# Design review: a minibinder against nucleoside 2-deoxyribosyltransferase

The binder covered a mostly helical surface of bacterial nucleoside 2-deoxyribosyltransferase, where methionine, leucine and aromatic side chains formed a hydrophobic patch alongside a few polar groups. All structures and binding effects described here were computed, and however plausible, none was measured.

Target sequence: MEDKGTPKVYLAVPIVNYYDSEITSLLGKILTDLGFEISSPWVLSGKDVGKTPEEIFFRDINAVKDSDILLAEISKPSHGVGMEVMQAYVSKKRIILVAREDSNISFLVRGIPGAILVEYSDYVDLEGKLRKILKEMTLL

Starting binder, 82 residues: NRVYTKEELDAMSNDELLELLYDVLEENPQLEEERSFAGAMAQFFRSAQASGDPDDAENGREMFKFFLRLLMGVARARAAAQ

In silico complex, binder last:
């Protein structure tokens, strides 16, 4: 019954070719309200000024390895998010995937064993489902 | 279309793993939407090998082997549905 420390979540959202500040802020708020530390804080600002692509890539991959949970928004395809999800699987992290119910979710992501997929109709539905799942994970 | 086990992929060199990716893509034209991501995974794999950090190289190789197994699984599933 030992405390495992503050749980860390890697929040994986598209940044480069598409950035939705509204859903990113919602997910960030849910995580911080529930006491999680976000291991990918740069997604909240949406900027990576002054870094080479290699520096960004390895920073992101190392942050996934340092997390306990990966939470990914996968409604729109993103190579970066896909790679982060793959890293989370290889590193044996718990994986939560959120997607709008009308999105065309990649076959690769659907094939990841043990990942929890949360399909949502709107932000109220997402928040309710996600808060329940995250609370249940902290009780384990 | 078969899916190689992790153990079978462990026996392959990095060059052989890259060759396997390109063979799978060439043999499976139904994997159209996967080609762009496969390219990104190949680039990640090469970058991890070139980084000079053996932990990054090992991690990159493990991710690439996992990706290959997923891709081969999709190829098999789509061929069976054809």
């Amino acid at each position: 019954m030992e405390d495992k420390g503050t749980p860390k979540v890697y929040l994986a959202v598209p940044i480069v070719n598409y950035y939705d500040s509204e859903i990113t802020s919602l997910l960030g708020k849910i995580l911080t309200d529930l006491g999680f530390e976000i291991s990918s804080p740069w997604v909240l600002s949406g900027k990576d000024v002054g870094k080479t692509p290699e520096e960004i890539f390895f920073r992101d991959i190392n942050a996934v390895k340092d997390s306990d949970i990966l939470l990914a928004e996968i409604s729109k395809p993103s190579h970066g998010v896909g790679m982060e999800v793959m890293q989370a699987y290889v590193s044996k992290k718990r994986i939560i995937l959120v997607a709008r119910e009308d999105s065309n979710i990649s076959f690769l992501v659907r094939g990841i064993p043990g990942a929890i997929l949360v399909e949502y109709s709107d932000y109220v539905d997402l928040e309710g489902k996600l808060r329940k799942i995250l609370k249940e994970m902290t009780l384990l | 279309n078969r899916v190689y086990t992790k153990e079978e992929l462990d026996a392959m060199s990095n060059d052989e793993l890259l060759e396997l990716l390109y063979d799978v893509l060439e043999e499976n034209p139904q994997l159209e939407e996967e080609r762009s991501f496969a390219g990104a995974m190949a680039q990640f794999f090469r970058s991890a090998q070139a980084s000079g950090d053996p932990d990054d190289a090992e991690n990159g190789r493990e991710m690439f082997k996992f990706f290959l197994r997923l891709l081969m699984g999709v190829a098999r599933a789509r061929a069976a549905a054809q």

Two binder helices made the contacts. On helix 3, S36 hydrogen-bonded to target H79, F37 lay among target H79, G82, M83, M86 and L108, and F44 met target F57 and M83. On helix 4, N59 hydrogen-bonded to target Q87, while M63, F66, F67, L70 and V74 covered a strip that included target V90, M86, L108 and F107.

Each mutant was made from the current lead, initially the starting binder, and compared with it. All replacements were in the binder.

## Around target H79, L108 and F58

With E34D, S36E and R78K, the predicted association with the target improved. On helix 3, position 34 went from grazing target F107 to resting against target L108, and position 36 traded its hydrogen bond to target H79 for a packing contact. On helix 4, K78 met target F107 more fully than arginine had. No single replacement could be credited, and all three entered the current lead.

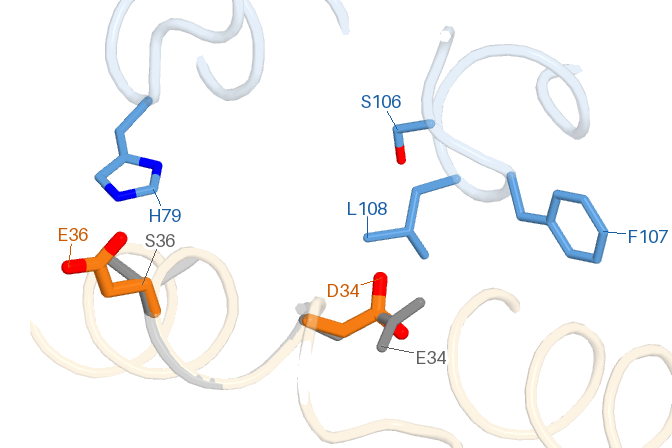
E34D and S36E near target H79, F107 and L108, with old side chains gray, new ones orange and target residues blue. Here and below, any dashes link polar atoms that lie close in one sampled model; a bond that most other predictions lack is treated as absent in the text.

Engineered into the current lead, D56I greatly loosened modelled binding. The helix 4 aspartate had lain against target F58. Isoleucine might seem a natural partner for that ring, but the mutant could not be placed reliably, leaving the cause unclear.

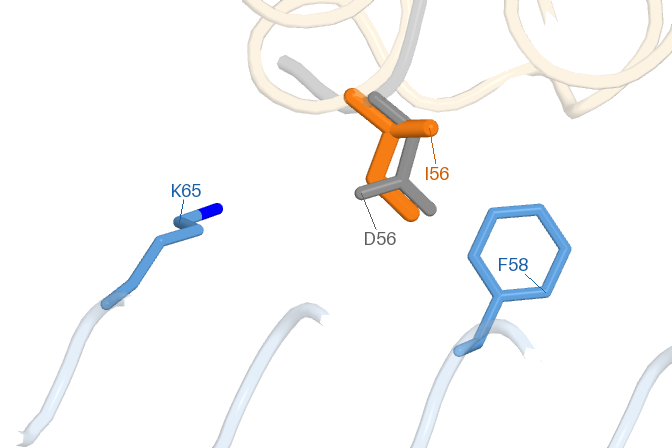
D56I beside target F58 and K65.

Binding after D34N was predicted to be weaker. D34 had touched target L108, and no dependable structure emerged for the mutant. Since asparagine is similar in size but neutral, the charge may have mattered.

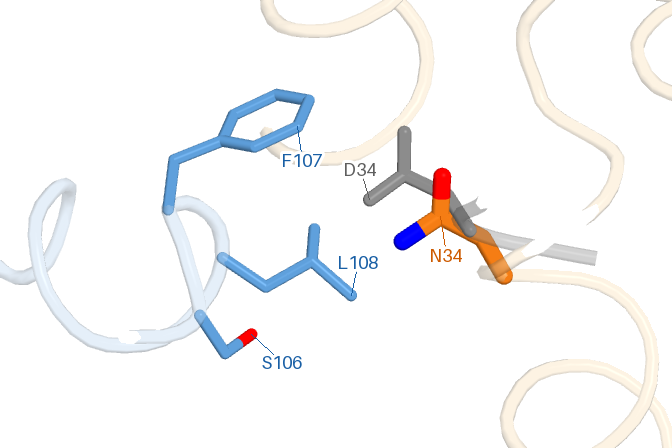
D34N beside target S106, F107 and L108.

## The hydrophobic centre at target M86

The variant carrying E36A, F37Y and F66N was computed to be a far weaker binder than the current lead, and its position was uncertain. It shortened the side chain at target H79, added a hydroxyl to the ring near target G82, M86 and L108, and removed the ring over target M86, Y89 and V90. Added polarity on a nonpolar surface was a plausible cause.

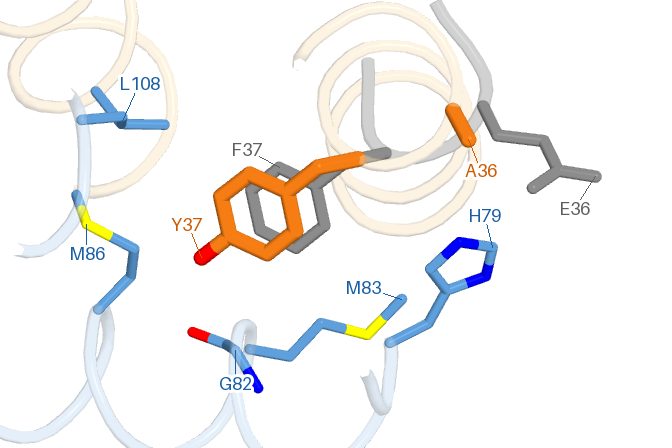
F37Y and E36A near target H79, G82, M83, M86 and L108.

With L70K, the modelled association deteriorated. The helix 4 leucine had sat against target M86, L108 and G111. The lysine's contacts could not be established, but burying a charge there would probably be costly.

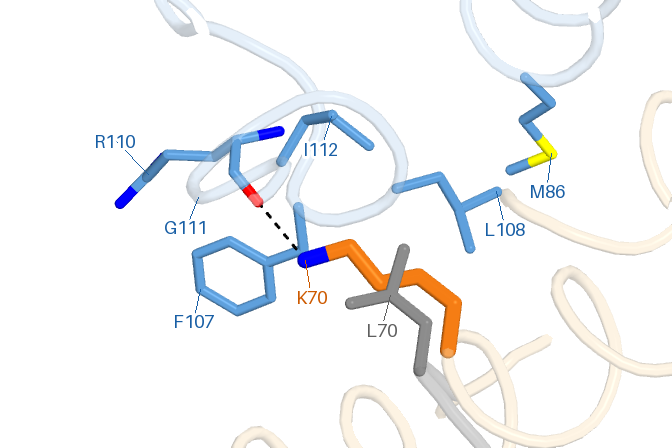
L70K near target M86, L108 and G111.

Introduced together, F66Y and L70M loosened predicted binding. Y66 kept target M86 and Y89 and hydrogen-bonded to the backbone of target G111, but lost target V90. Position 70 kept target L108 while exchanging target M86 and G111 for F107. Binder M63 also gained target M83, and binder V74 lost target L108. The new hydrogen bond apparently did not offset the rearranged packing.

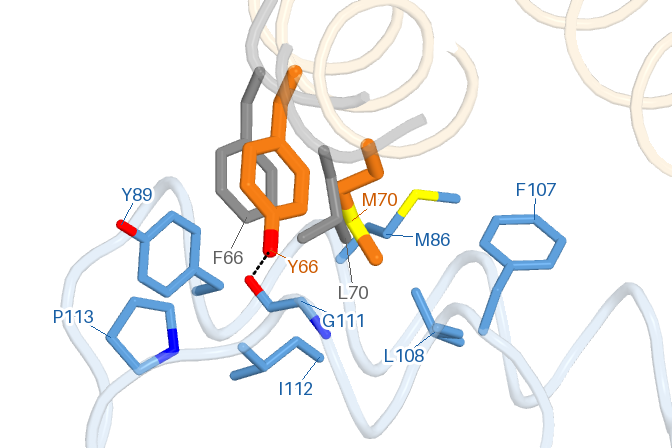
F66Y and L70M near target M86, Y89, F107, L108 and G111.

Binding after E36N and F37G was expected to be much weaker, and no trustworthy complex was obtained. E36 had touched target H79, while F37 had spanned target H79, G82, M86 and L108. Glycine would empty that space and could destabilize helix 3, although its effect was not separated from that of E36N.

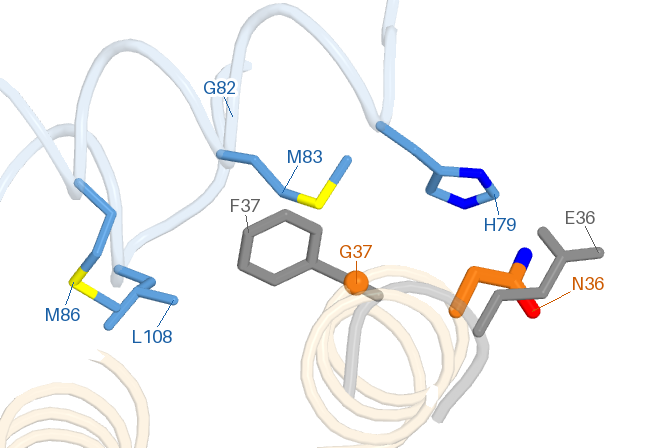
F37G and E36N near target H79, G82, M86 and L108.

## The flanks at target H79 and V90

By the model's reckoning, the A40L variant was a stronger binder than the current lead, which it replaced. Like alanine, the helix 3 leucine touched target H79. Elsewhere, binder F37 gained target M83 and binder S47 gained target F58, while binder L70 lost target L108. The larger side chain may have seated helix 3 more snugly.

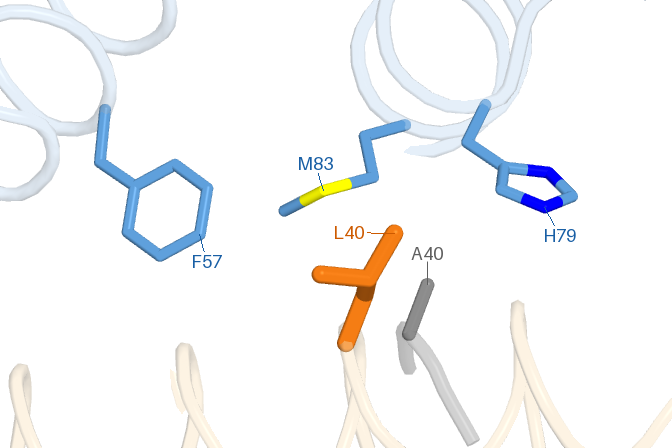
A40L near target F57, H79 and M83.

With E62Y, the computed association deteriorated sharply. The helix 4 glutamate had only brushed target V90, and the mutant had no reliable binding geometry, so the contacts did not explain the loss.

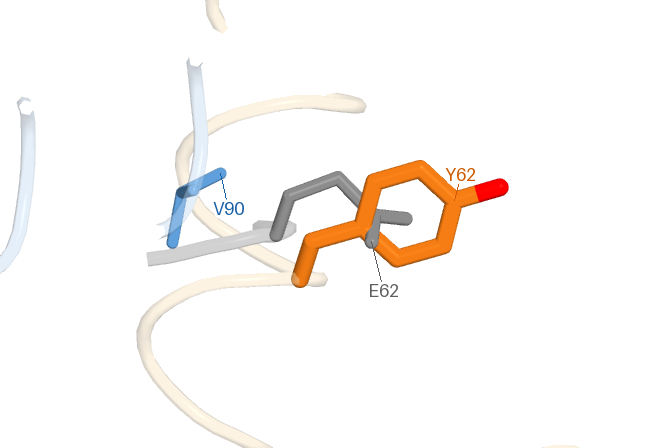
E62Y beside target V90.

Built into the current lead, E36S tightened predicted binding and was kept. The original serine returned, retaining contact with target H79 and recovering its hydrogen bond. A short hydroxyl side chain seemed to suit the imidazole better than glutamate, suggesting that the earlier triple mutant had improved despite S36E.

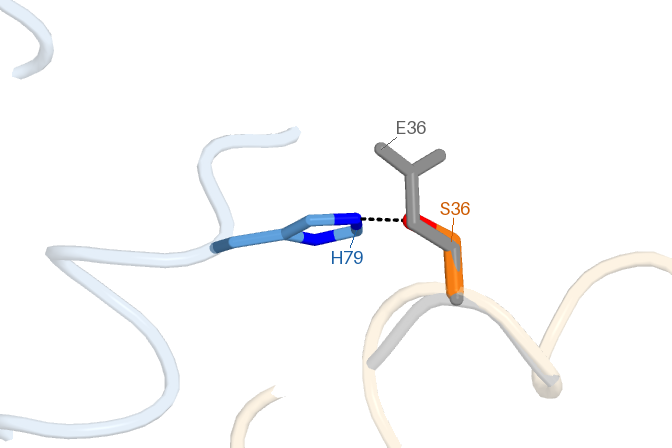
E36S beside target H79.

Modelled binding after D34H and F66Y was weaker. H34 met target L108, which D34 by then only skimmed. Y66 kept target Y89 and V90 but lost target M86, I112 and P113. Binder F67 and V74 also lost target L108, and binder L70 lost target G111. Helix 4 appeared less well seated, though F66Y was never tested alone.

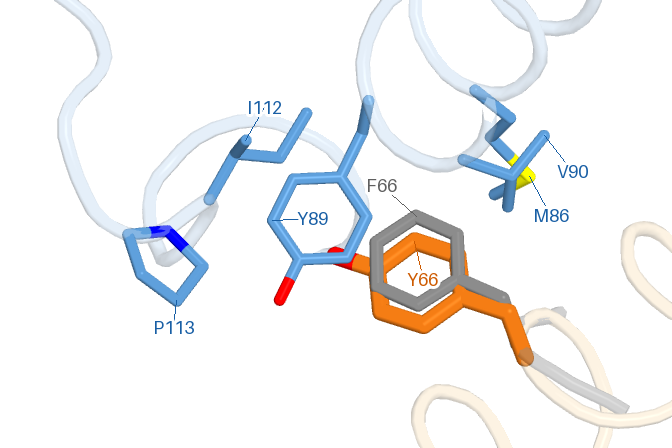
F66Y near target M86, Y89, V90, I112 and P113.

The variant with N59D and F66L was predicted to bind far more weakly than the current lead. Position 59 exchanged its hydrogen bond to target Q87 for a salt bridge with target K65 and contact with target V90. The smaller L66 held target M86 and Y89 but no longer reached target V90, I112 or P113. Binder S36 lost its hydrogen bond to target H79, and binder K78 left target F107. The salt bridge apparently could not compensate.

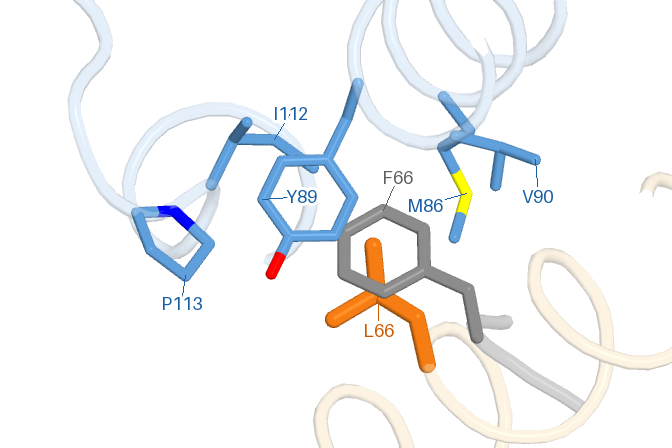
F66L near target M86, Y89, V90, I112 and P113.

## The aromatic ends at target F58 and F107

With F44L, the predicted association deteriorated greatly. The helix 3 ring had bridged target F58, I61 and M83, whereas leucine reached target F57 and M83. Binder L40, S47 and M63 also lost target M83, F58 and M86, respectively. The broad ring probably supported packing beyond its own neighbours.

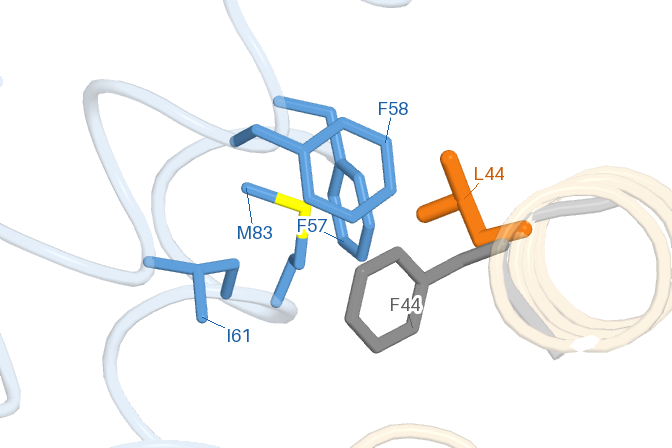
F44L among target F57, F58, I61 and M83.

Placed in the updated lead, D56I loosened computed binding. Isoleucine settled against target F58, which the aspartate now scarcely reached, but binder S47 lost that same ring. One contact may simply have displaced another.

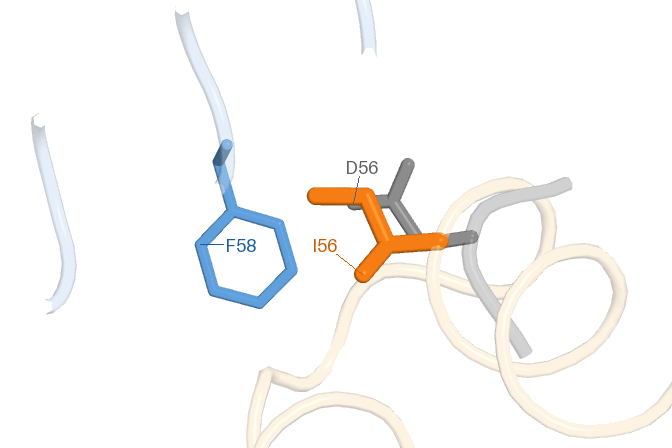
D56I beside target F58.

Binding after V74I was modelled as weaker. Both side chains on helix 4 touched target F107 and L108, so the contacts offered no explanation, although the extra carbon may have crowded the site.

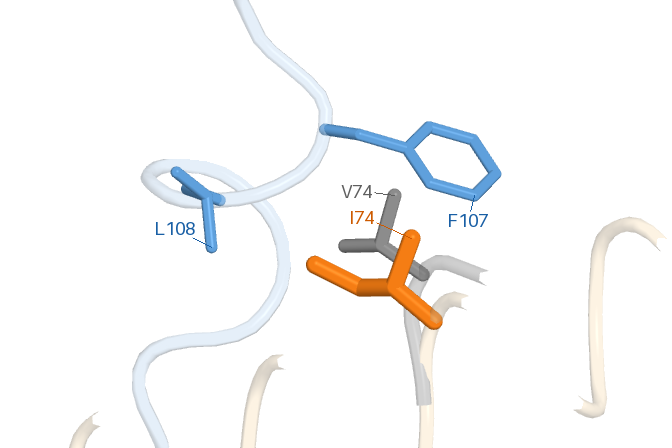
V74I beside target F107 and L108.

The variant combining S36D, F44Y and N59D was, by calculation, a far weaker binder than the current lead, with no well-defined placement. It put acids in place of the hydrogen-bond partners of target H79 and Q87, and added a hydroxyl to the ring against target F58, I61 and M83. Any of these could have contributed.

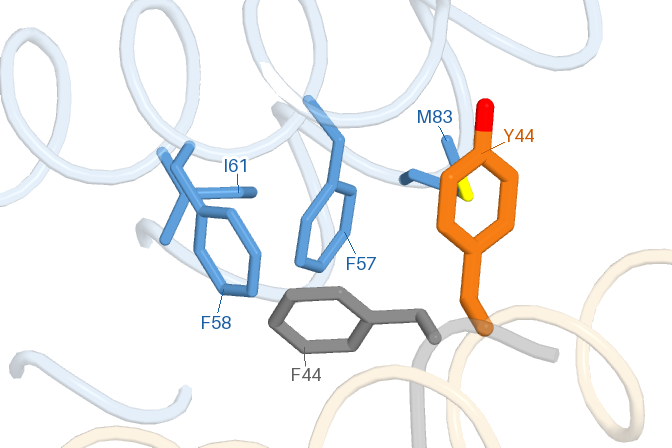
F44Y among target F57, F58, I61 and M83.

With D56L, the expected association deteriorated. Leucine made fuller contact with target F58 than aspartate had, but binder S47 lost that ring, and binder M41 and M63 lost target M86. As with isoleucine, hydrophobic bulk here seemed to disturb packing elsewhere.

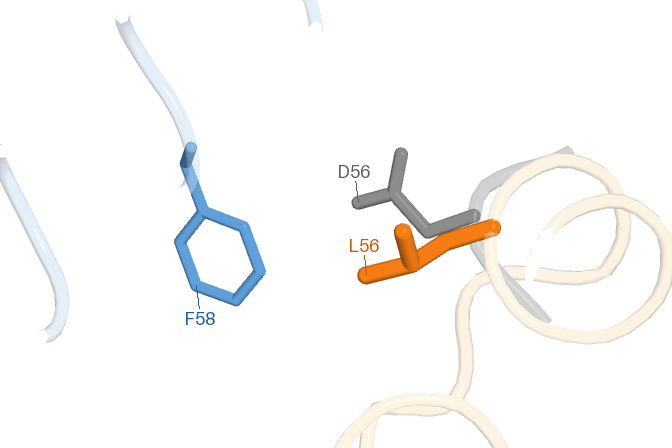
D56L beside target F58.

## Between target F57, H79 and M83

Engineered into the current lead, Y22D and L40M tightened predicted binding, and both were carried forward. Position 22, on helix 2, had no persistent target contact before or after. M40 touched target F57, H79 and M83, as leucine by then had, and binder Q43 gained target F57. Flexible methionine may have fitted better, but an indirect effect of Y22D could not be excluded.

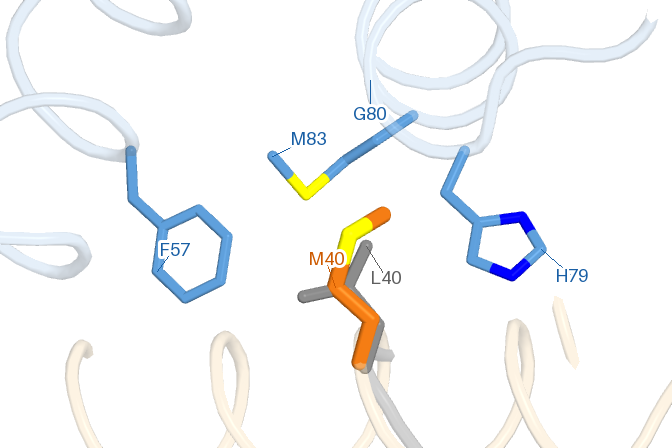
L40M near target F57, H79, G80 and M83.

Binding after M40A, D56I and F67L was computed to be far weaker, and the complex could not be modelled with confidence. The replacements trimmed the side chain against target F57, H79 and M83, put isoleucine near target F58, and removed a ring from target M86 and L108. Lost packing was a plausible cause, but D56I had been unfavourable alone, so the blame could not be divided.

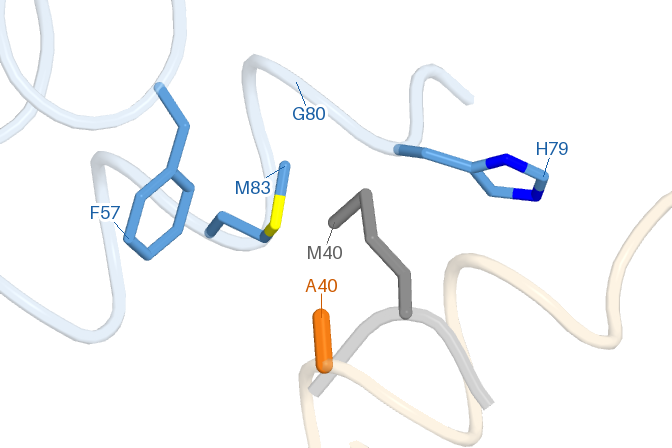
M40A near target F57, H79, G80 and M83.

## The whole interface

The best design was the lead produced by Y22D and L40M. It differed from the start by Y22D, E34D, A40M and R78K, was predicted to bind far better, and had a confidently modelled interface.

Final binder: NRVYTKEELDAMSNDELLELLDDVLEENPQLEEDRSFAGMMAQFFRSAQASGDPDDAENGREMFKFFLRLLMGVARAKAAAQ

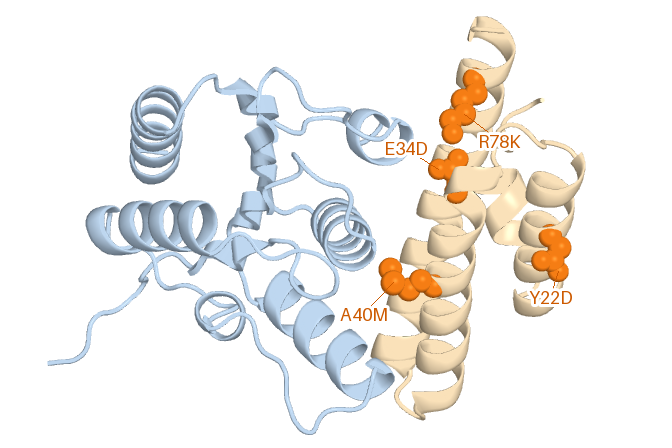
The final complex, with the target pale blue, the binder pale orange and side chains that differ from the start as orange spheres.

The predictions favoured a hydrophobic core built on binder F37, F44, F66 and F67, supported by M41, M63 and L70, over target M83, M86 and their neighbours. The case for phenylalanine was clearest at binder position 44, since the other rings were changed only in combinations. Binder position 40 did best with a longer nonpolar side chain, leucine or methionine, reaching toward target F57, H79 and M83. Among polar contacts, the predictions favoured binder S36 bonded to target H79, and every lead retained binder N59, the partner of target Q87.

They disfavoured lysine at binder position 70, isoleucine at 74, tyrosine at 62 and leucine at 44. Aspartate was preferred to asparagine at 34 and to either branched hydrophobic residue tried at 56. A new hydrogen bond, salt bridge or nonpolar contact was seldom enough to improve predicted binding when established packing was lost along with it.